The target is a STAS/SEC14 domain-containing protein from Arthrobacter.

Target sequence: MNTSCITTTTERHPDAGETQRLTLREDGILHVWWRPSTVVSVDDARATLDASLLNPGSRRILMRMTAVTFTNAARRAICTEQGITAIALLGEDPVDRVVAAFADNAAHPAQFFTSEDAAVDWLDTFA

Starting nanobody, numbered sequentially along the chain: QVQLQESGGGLVQAGGSLRLSCAASGNIDPDLPWGWYRQAPGKEREFVAAISFEGNTDYADSVKGRFTISRDNAKNTVYLQMNSLKPEDTAVYYCASGREEYWGQGTQVTVSS

All structures and binding effects here are computed, and only experiments could confirm them.

## Trial 1: P33I

The first change, P33I in the binder's CDR1, was predicted to bind worse than the starting design. The proline had rested against the target's V95 and V99, whereas the variant could not be placed reliably. Isoleucine is also hydrophobic, so the proline's compact shape or its restraint on the loop may have mattered.

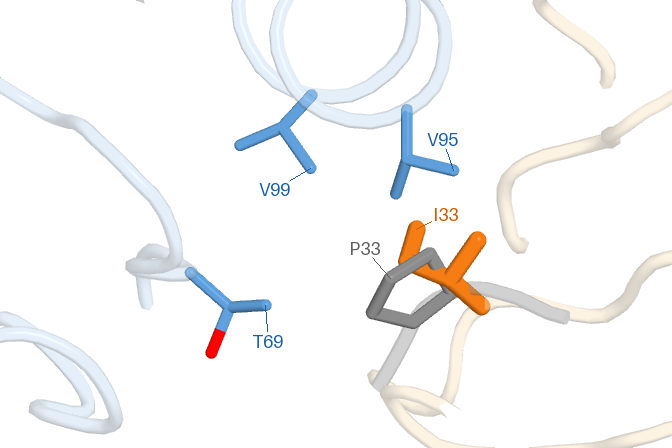
P33I near target T69, V95 and V99, with the old side chain gray, the new one orange and target residues blue. Throughout, dashed lines are the polar contacts of just the one model drawn; the text counts only contacts that most of the models share.

## Trial 2: F53Y and R99H

With F53Y in CDR2 and R99H in CDR3, the binder was predicted to bind far more tightly, and both were kept. Tyrosine leaned on the target's R75, which phenylalanine had only grazed. Histidine gave up arginine's salt bridges to target D93 and D96 but kept contact with A67 and V95, fitted against V68 and D96, and hydrogen-bonded to the V68 backbone. A close fit may have outweighed charge pairing, though neither change was tested alone.

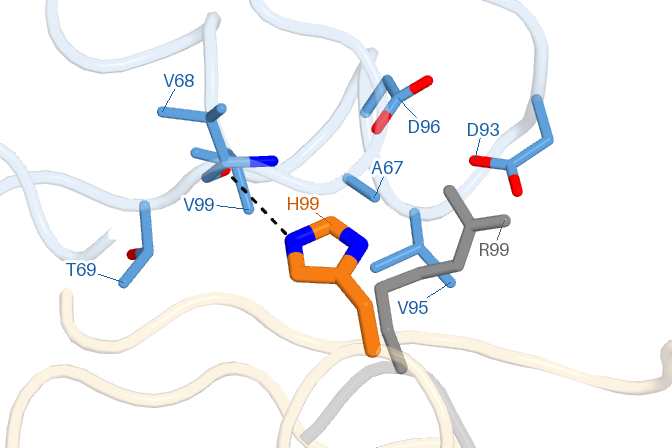
R99H among target A67, V68, T69, D93, V95 and D96.

## Trial 3: E54W and T57Q

The CDR2 pair E54W and T57Q underperformed the best design so far by a wide margin in silico. No dependable binding arrangement emerged. The binder's E54 had formed a salt bridge with target R75, while T57 had only brushed V98, so trading the acid for a bulky, neutral ring was the likelier cause.

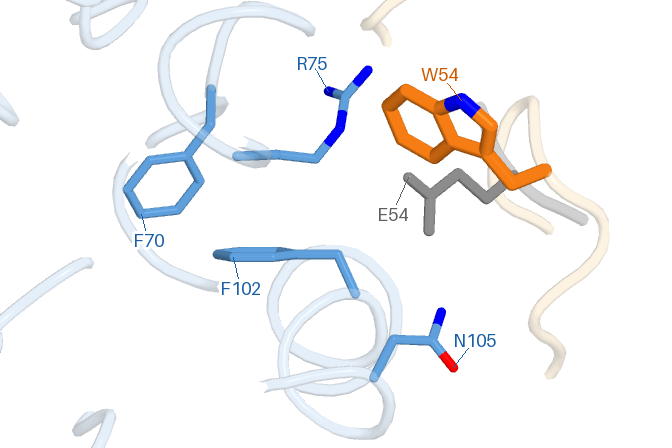
E54W near target F70, R75, F102 and N105.

## Trial 4: A50I and H99K

Combining A50I in CDR2 with H99K gave a design predicted to bind more weakly. The binder docked differently: position 50 left the target's V95 and V98 for its D50 and L54, and lysine found no lasting partner. Isoleucine may have crowded a spot suited to alanine, or flexible lysine may have failed to reproduce histidine's fit.

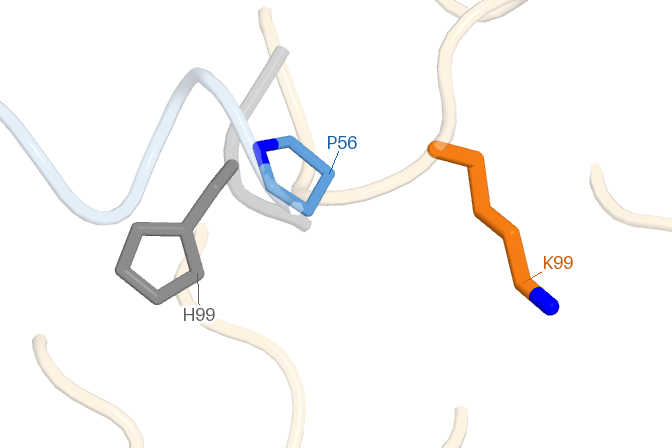
H99K near target P56, with the old binder laid onto the new pose.

## Trial 5: D31Q and T57D

D31Q in CDR1, together with T57D, left predicted binding about the same, and neither was kept. Glutamine preserved the hydrogen bond from the binder's backbone to target T69. It lost the salt bridge to R75 but reached T71 and hydrogen-bonded to the N72 backbone, possibly an even trade. Position 57 stayed at the margin, near target V98.

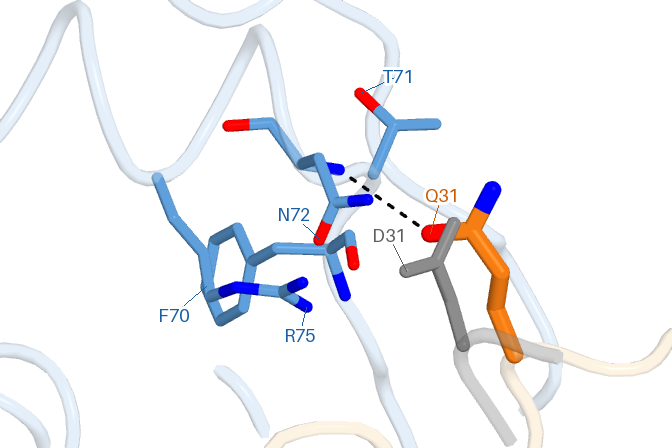
D31Q beside target F70, T71, N72 and R75.

## Trial 6: D29N and E54K

The variant carrying D29N in CDR1 and E54K was predicted to bind much worse. Its position on the target became uncertain. The binder's D29 had made only glancing contact with target V39, but E54 had paired with R75. Lysine there would bring two positive charges together, making it the stronger suspect.

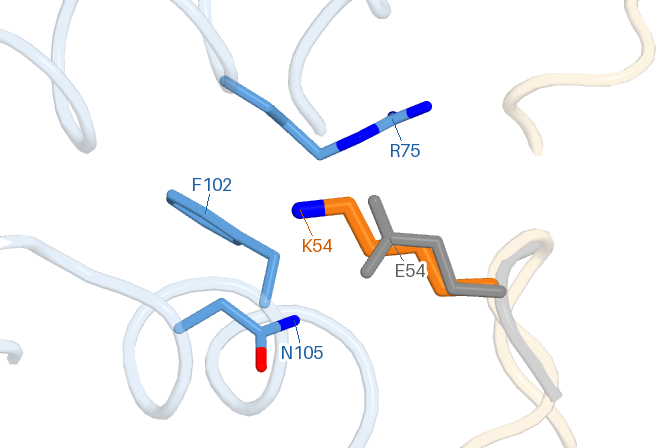
E54K near target R75, F102 and N105, with the variant laid onto the earlier design's pose.

## Trial 7: D31N and S52N

D31N and the CDR2 change S52N together underperformed in silico. At position 31, the salt bridge to target R75 became a neutral hydrogen bond. Asparagine at 52 kept serine's contact with target V98 and added a hydrogen bond to its backbone. Meanwhile, the binder's H99 gained a hydrogen bond to D93 but lost its hold on V68. The new bonds apparently did not make up for what they displaced.

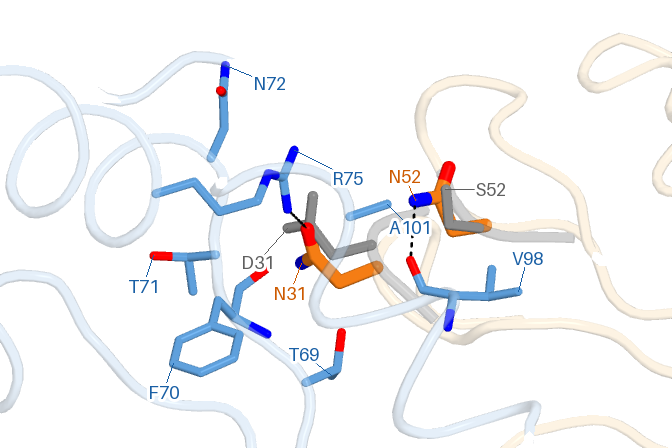
D31N and S52N with target T69, N72, R75, V98 and A101.

## Trial 8: H99E

On its own, H99E was predicted to bind far more weakly. Histidine had nestled among target A67, V68, V95 and D96, while the glutamate variant had no trustworthy placement. The change removed the ring and would put a negative charge near the target's D93 and D96, probably costing both fit and charge compatibility.

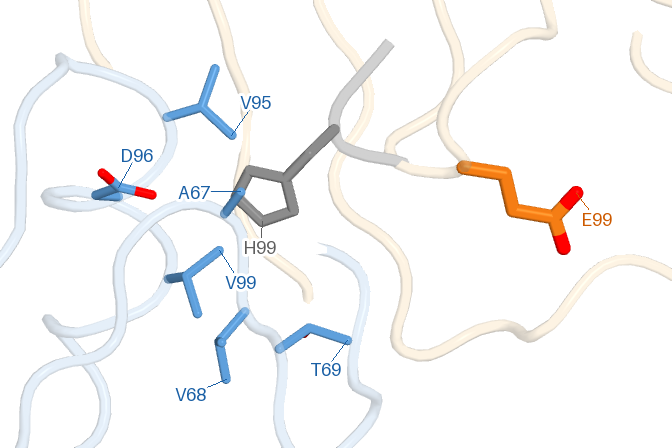
H99E near target A67, V68, V95 and D96, with the variant laid onto the earlier design's pose.

## Trial 9: D29N and T57L

Pairing D29N with T57L produced a design predicted to bind worse. Position 29 still only skimmed target V39, and leucine at 57 lightly touched R97 as well as V98. These faint contacts did not explain the decline.

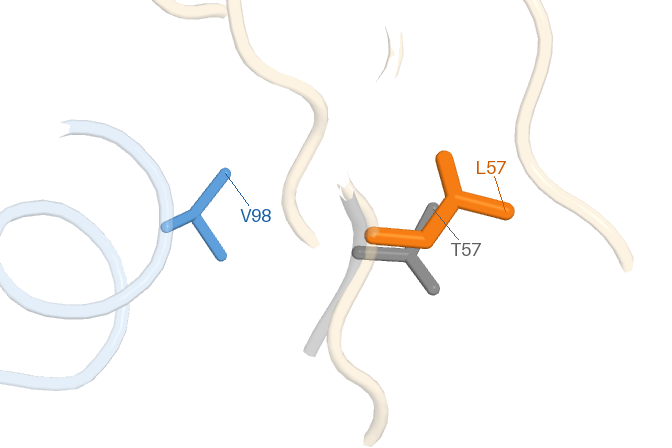
T57L beside target V98.

## Trial 10: D31E and N56Y

D31E, with N56Y in CDR2, outperformed the best design so far in silico, and both were carried forward. Glutamate reached target T71 and the N72 backbone, as glutamine had, while retaining the salt bridge to R75. Asparagine at 56 had touched only A101; tyrosine spread across V98, A101 and F102 and hydrogen-bonded to N105, suiting a hydrophobic patch with a polar edge. Either change could have driven the gain, which came although position 31 lost its backbone bond to T69 and the binder's H99 no longer pressed against D96.

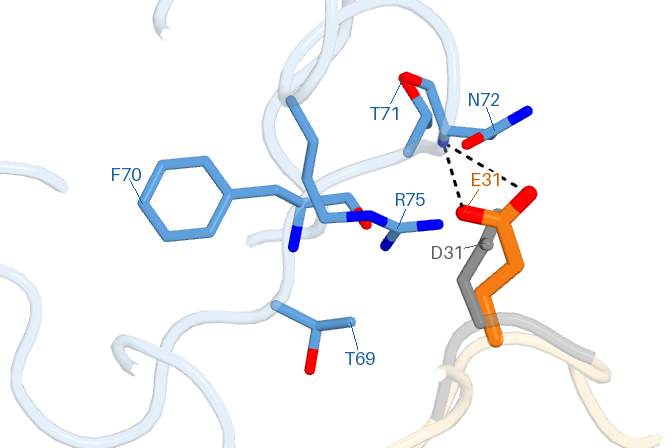
D31E with target T69, T71, N72 and R75.

## Trial 11: Y53F and E54V

Predicted binding was much weaker with Y53F and E54V. Either ring at 53 made only slight contact with target R75, but valine at 54 lost the salt bridge and most of the contact with that arginine. The binder's E31 also came away from T71 and N72, and its D58 from P94. This suggested that E54 helped seat the wider interface.

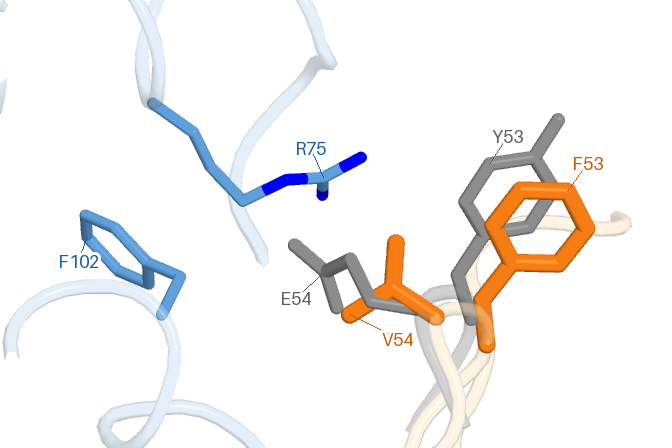
E54V and Y53F near target R75 and F102.

## Trial 12: D29N and Y56R

D29N returned alongside Y56R, and the design was predicted to bind far worse. Position 29 remained peripheral. Arginine at 56 touched target A101, hydrogen-bonded to its backbone and formed a salt bridge with D104, but abandoned V98, F102 and N105. Elsewhere, the binder's E31 regained its backbone bond to T69, while H99 lost a bond to T69 and D58 slipped off P94. The new charge pair seemed a poor substitute for aromatic coverage.

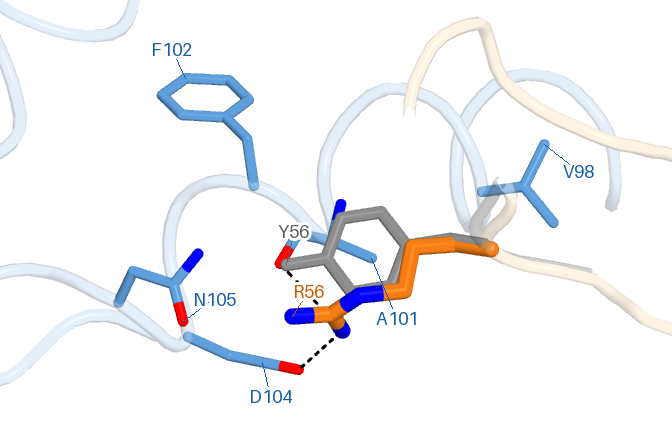
Y56R among target V98, A101, F102, D104 and N105.

## Trial 13: D29F

The single change D29F was predicted to bind more tightly and was kept. Where aspartate had scarcely reached the target's V39, phenylalanine settled against it. Covering that nonpolar side chain with a large hydrophobic ring was the likely benefit, one that asparagine had not offered.

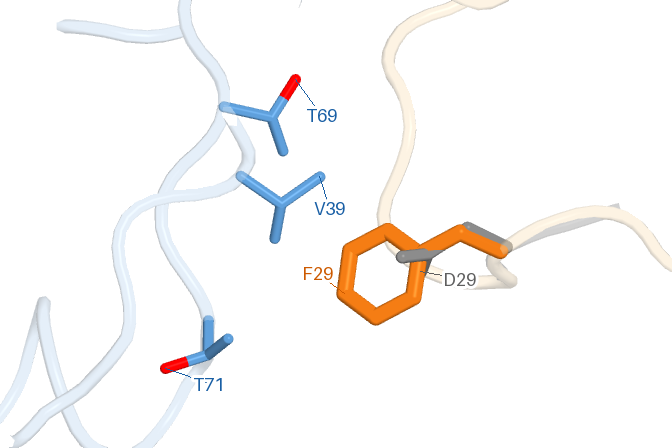
D29F beside target V39, T69 and T71.

## Trial 14: P33V and Y53N

In silico, P33V with Y53N underperformed badly. Locally, both gained contacts: valine added target V98 to V95 and V99, and asparagine hydrogen-bonded to N72 and R75. However, the binder's E31 lost its salt bridge to R75, L32 lost contact with T69, and A50 with V95. Removing proline may have reshaped CDR1, or asparagine may have competed for the arginine.

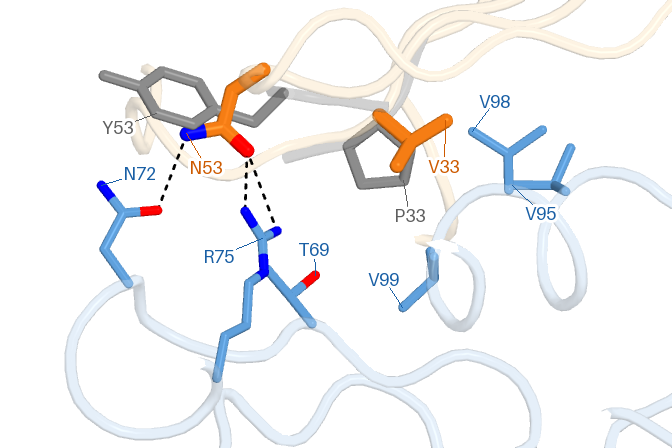
P33V and Y53N with target N72, R75, V95, V98 and V99.

## Trial 15: L32N and E100G

The design with L32N in CDR1 and E100G in CDR3 was predicted to bind better, and it became the best design so far. Asparagine made less contact with target T69 than leucine had, but the binder's F29 now lay against that threonine. Glycine made no persistent contact, yet it removed a negative charge close to target D93, and the binder's E101 gained a hydrogen bond to S37. Relief of repulsion was plausible, although the two changes were never separated.

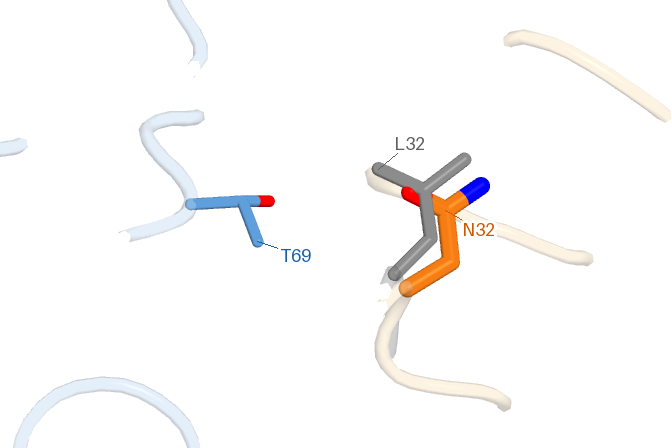
L32N beside target T69.

## Trial 16: Y53V and H99G

Y53V combined with H99G was predicted to bind much more weakly. Neither new residue held onto the target. Removing histidine erased contacts with A67, V68 and V95, along with hydrogen bonds to T69, D96 and the V68 backbone. The binder shifted, its F29 leaving V39 and T69 and its E31 losing the bond to N72. Since tyrosine at 53 had only grazed R75, losing histidine probably mattered more.

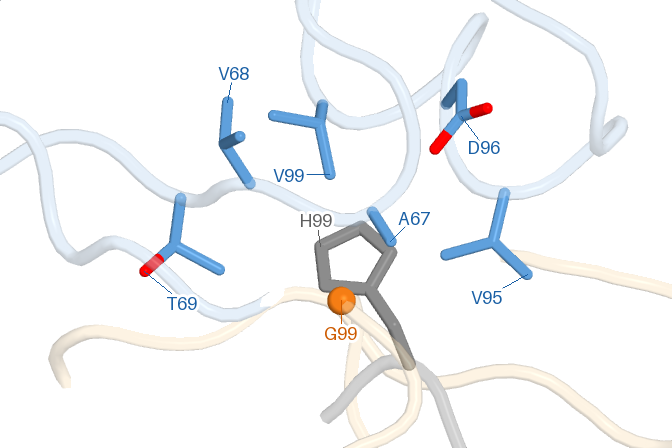
H99G near target A67, V68, T69, V95 and D96.

## Trial 17: E54P and Y56F

With E54P and Y56F, the binder underperformed in silico. Proline still touched target R75 but could not form a salt bridge. Phenylalanine stayed against A101 and F102 but lacked the hydroxyl that had bonded to N105, and the binder's D58 lost contact with P94. Shape alone appeared insufficient, though either polar loss could have been responsible.

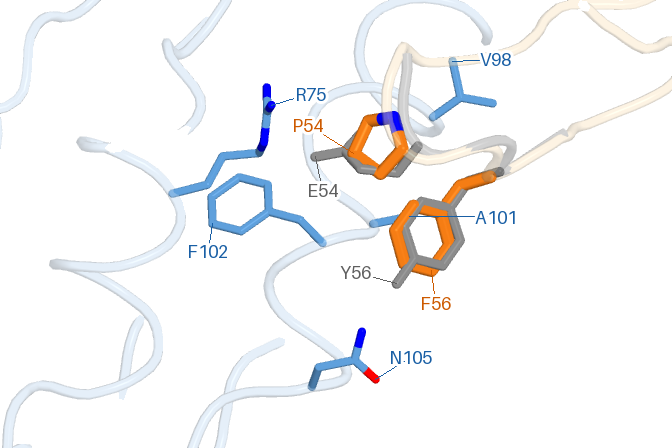
Y56F and E54P with target R75, A101, F102 and N105.

## What the predictions favored

The best design overall came from trial 15 and carried D29F, D31E, L32N, F53Y, N56Y, R99H and E100G. It had a confidently modelled interface and was predicted to bind far better than the starting nanobody.

Final sequence: QVQLQESGGGLVQAGGSLRLSCAASGNIFPENPWGWYRQAPGKEREFVAAISYEGYTDYADSVKGRFTISRDNAKNTVYLQMNSLKPEDTAVYYCASGHGEYWGQGTQVTVSS

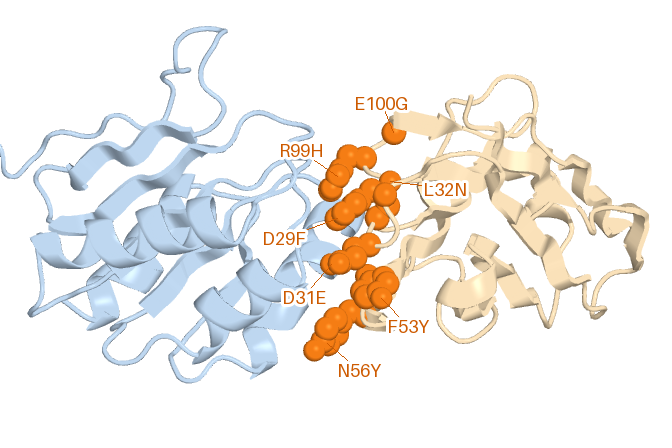
The final complex, with the target pale blue, the binder pale orange and the changed side chains as orange spheres.

The predictions favored hydrophobic cover for the target's P94, V95, V98 and V99, supplied by the binder's framework F47 and compact P33, A50 and S52. Larger rings suited the flanks: phenylalanine at 29 against target V39, and tyrosine at 56 against A101 and F102, with its hydroxyl reaching N105. At 99, histidine fitted against target A67, V68 and V95 while hydrogen-bonding to the V68 backbone, T69 and D96.

They also favored acids facing the target's arginines, with binder E31 and E54 at R75 and D58 at R97. Every variant lacking E54 was predicted to bind worse, although each carried a second change.

The predictions argued against replacing binder P33, E54, Y56 or H99, enlarging A50, and placing acids at 99 or 100 near the target's D93 and D96. Above all, they disfavored new hydrogen bonds or salt bridges that came at the expense of the surrounding fit.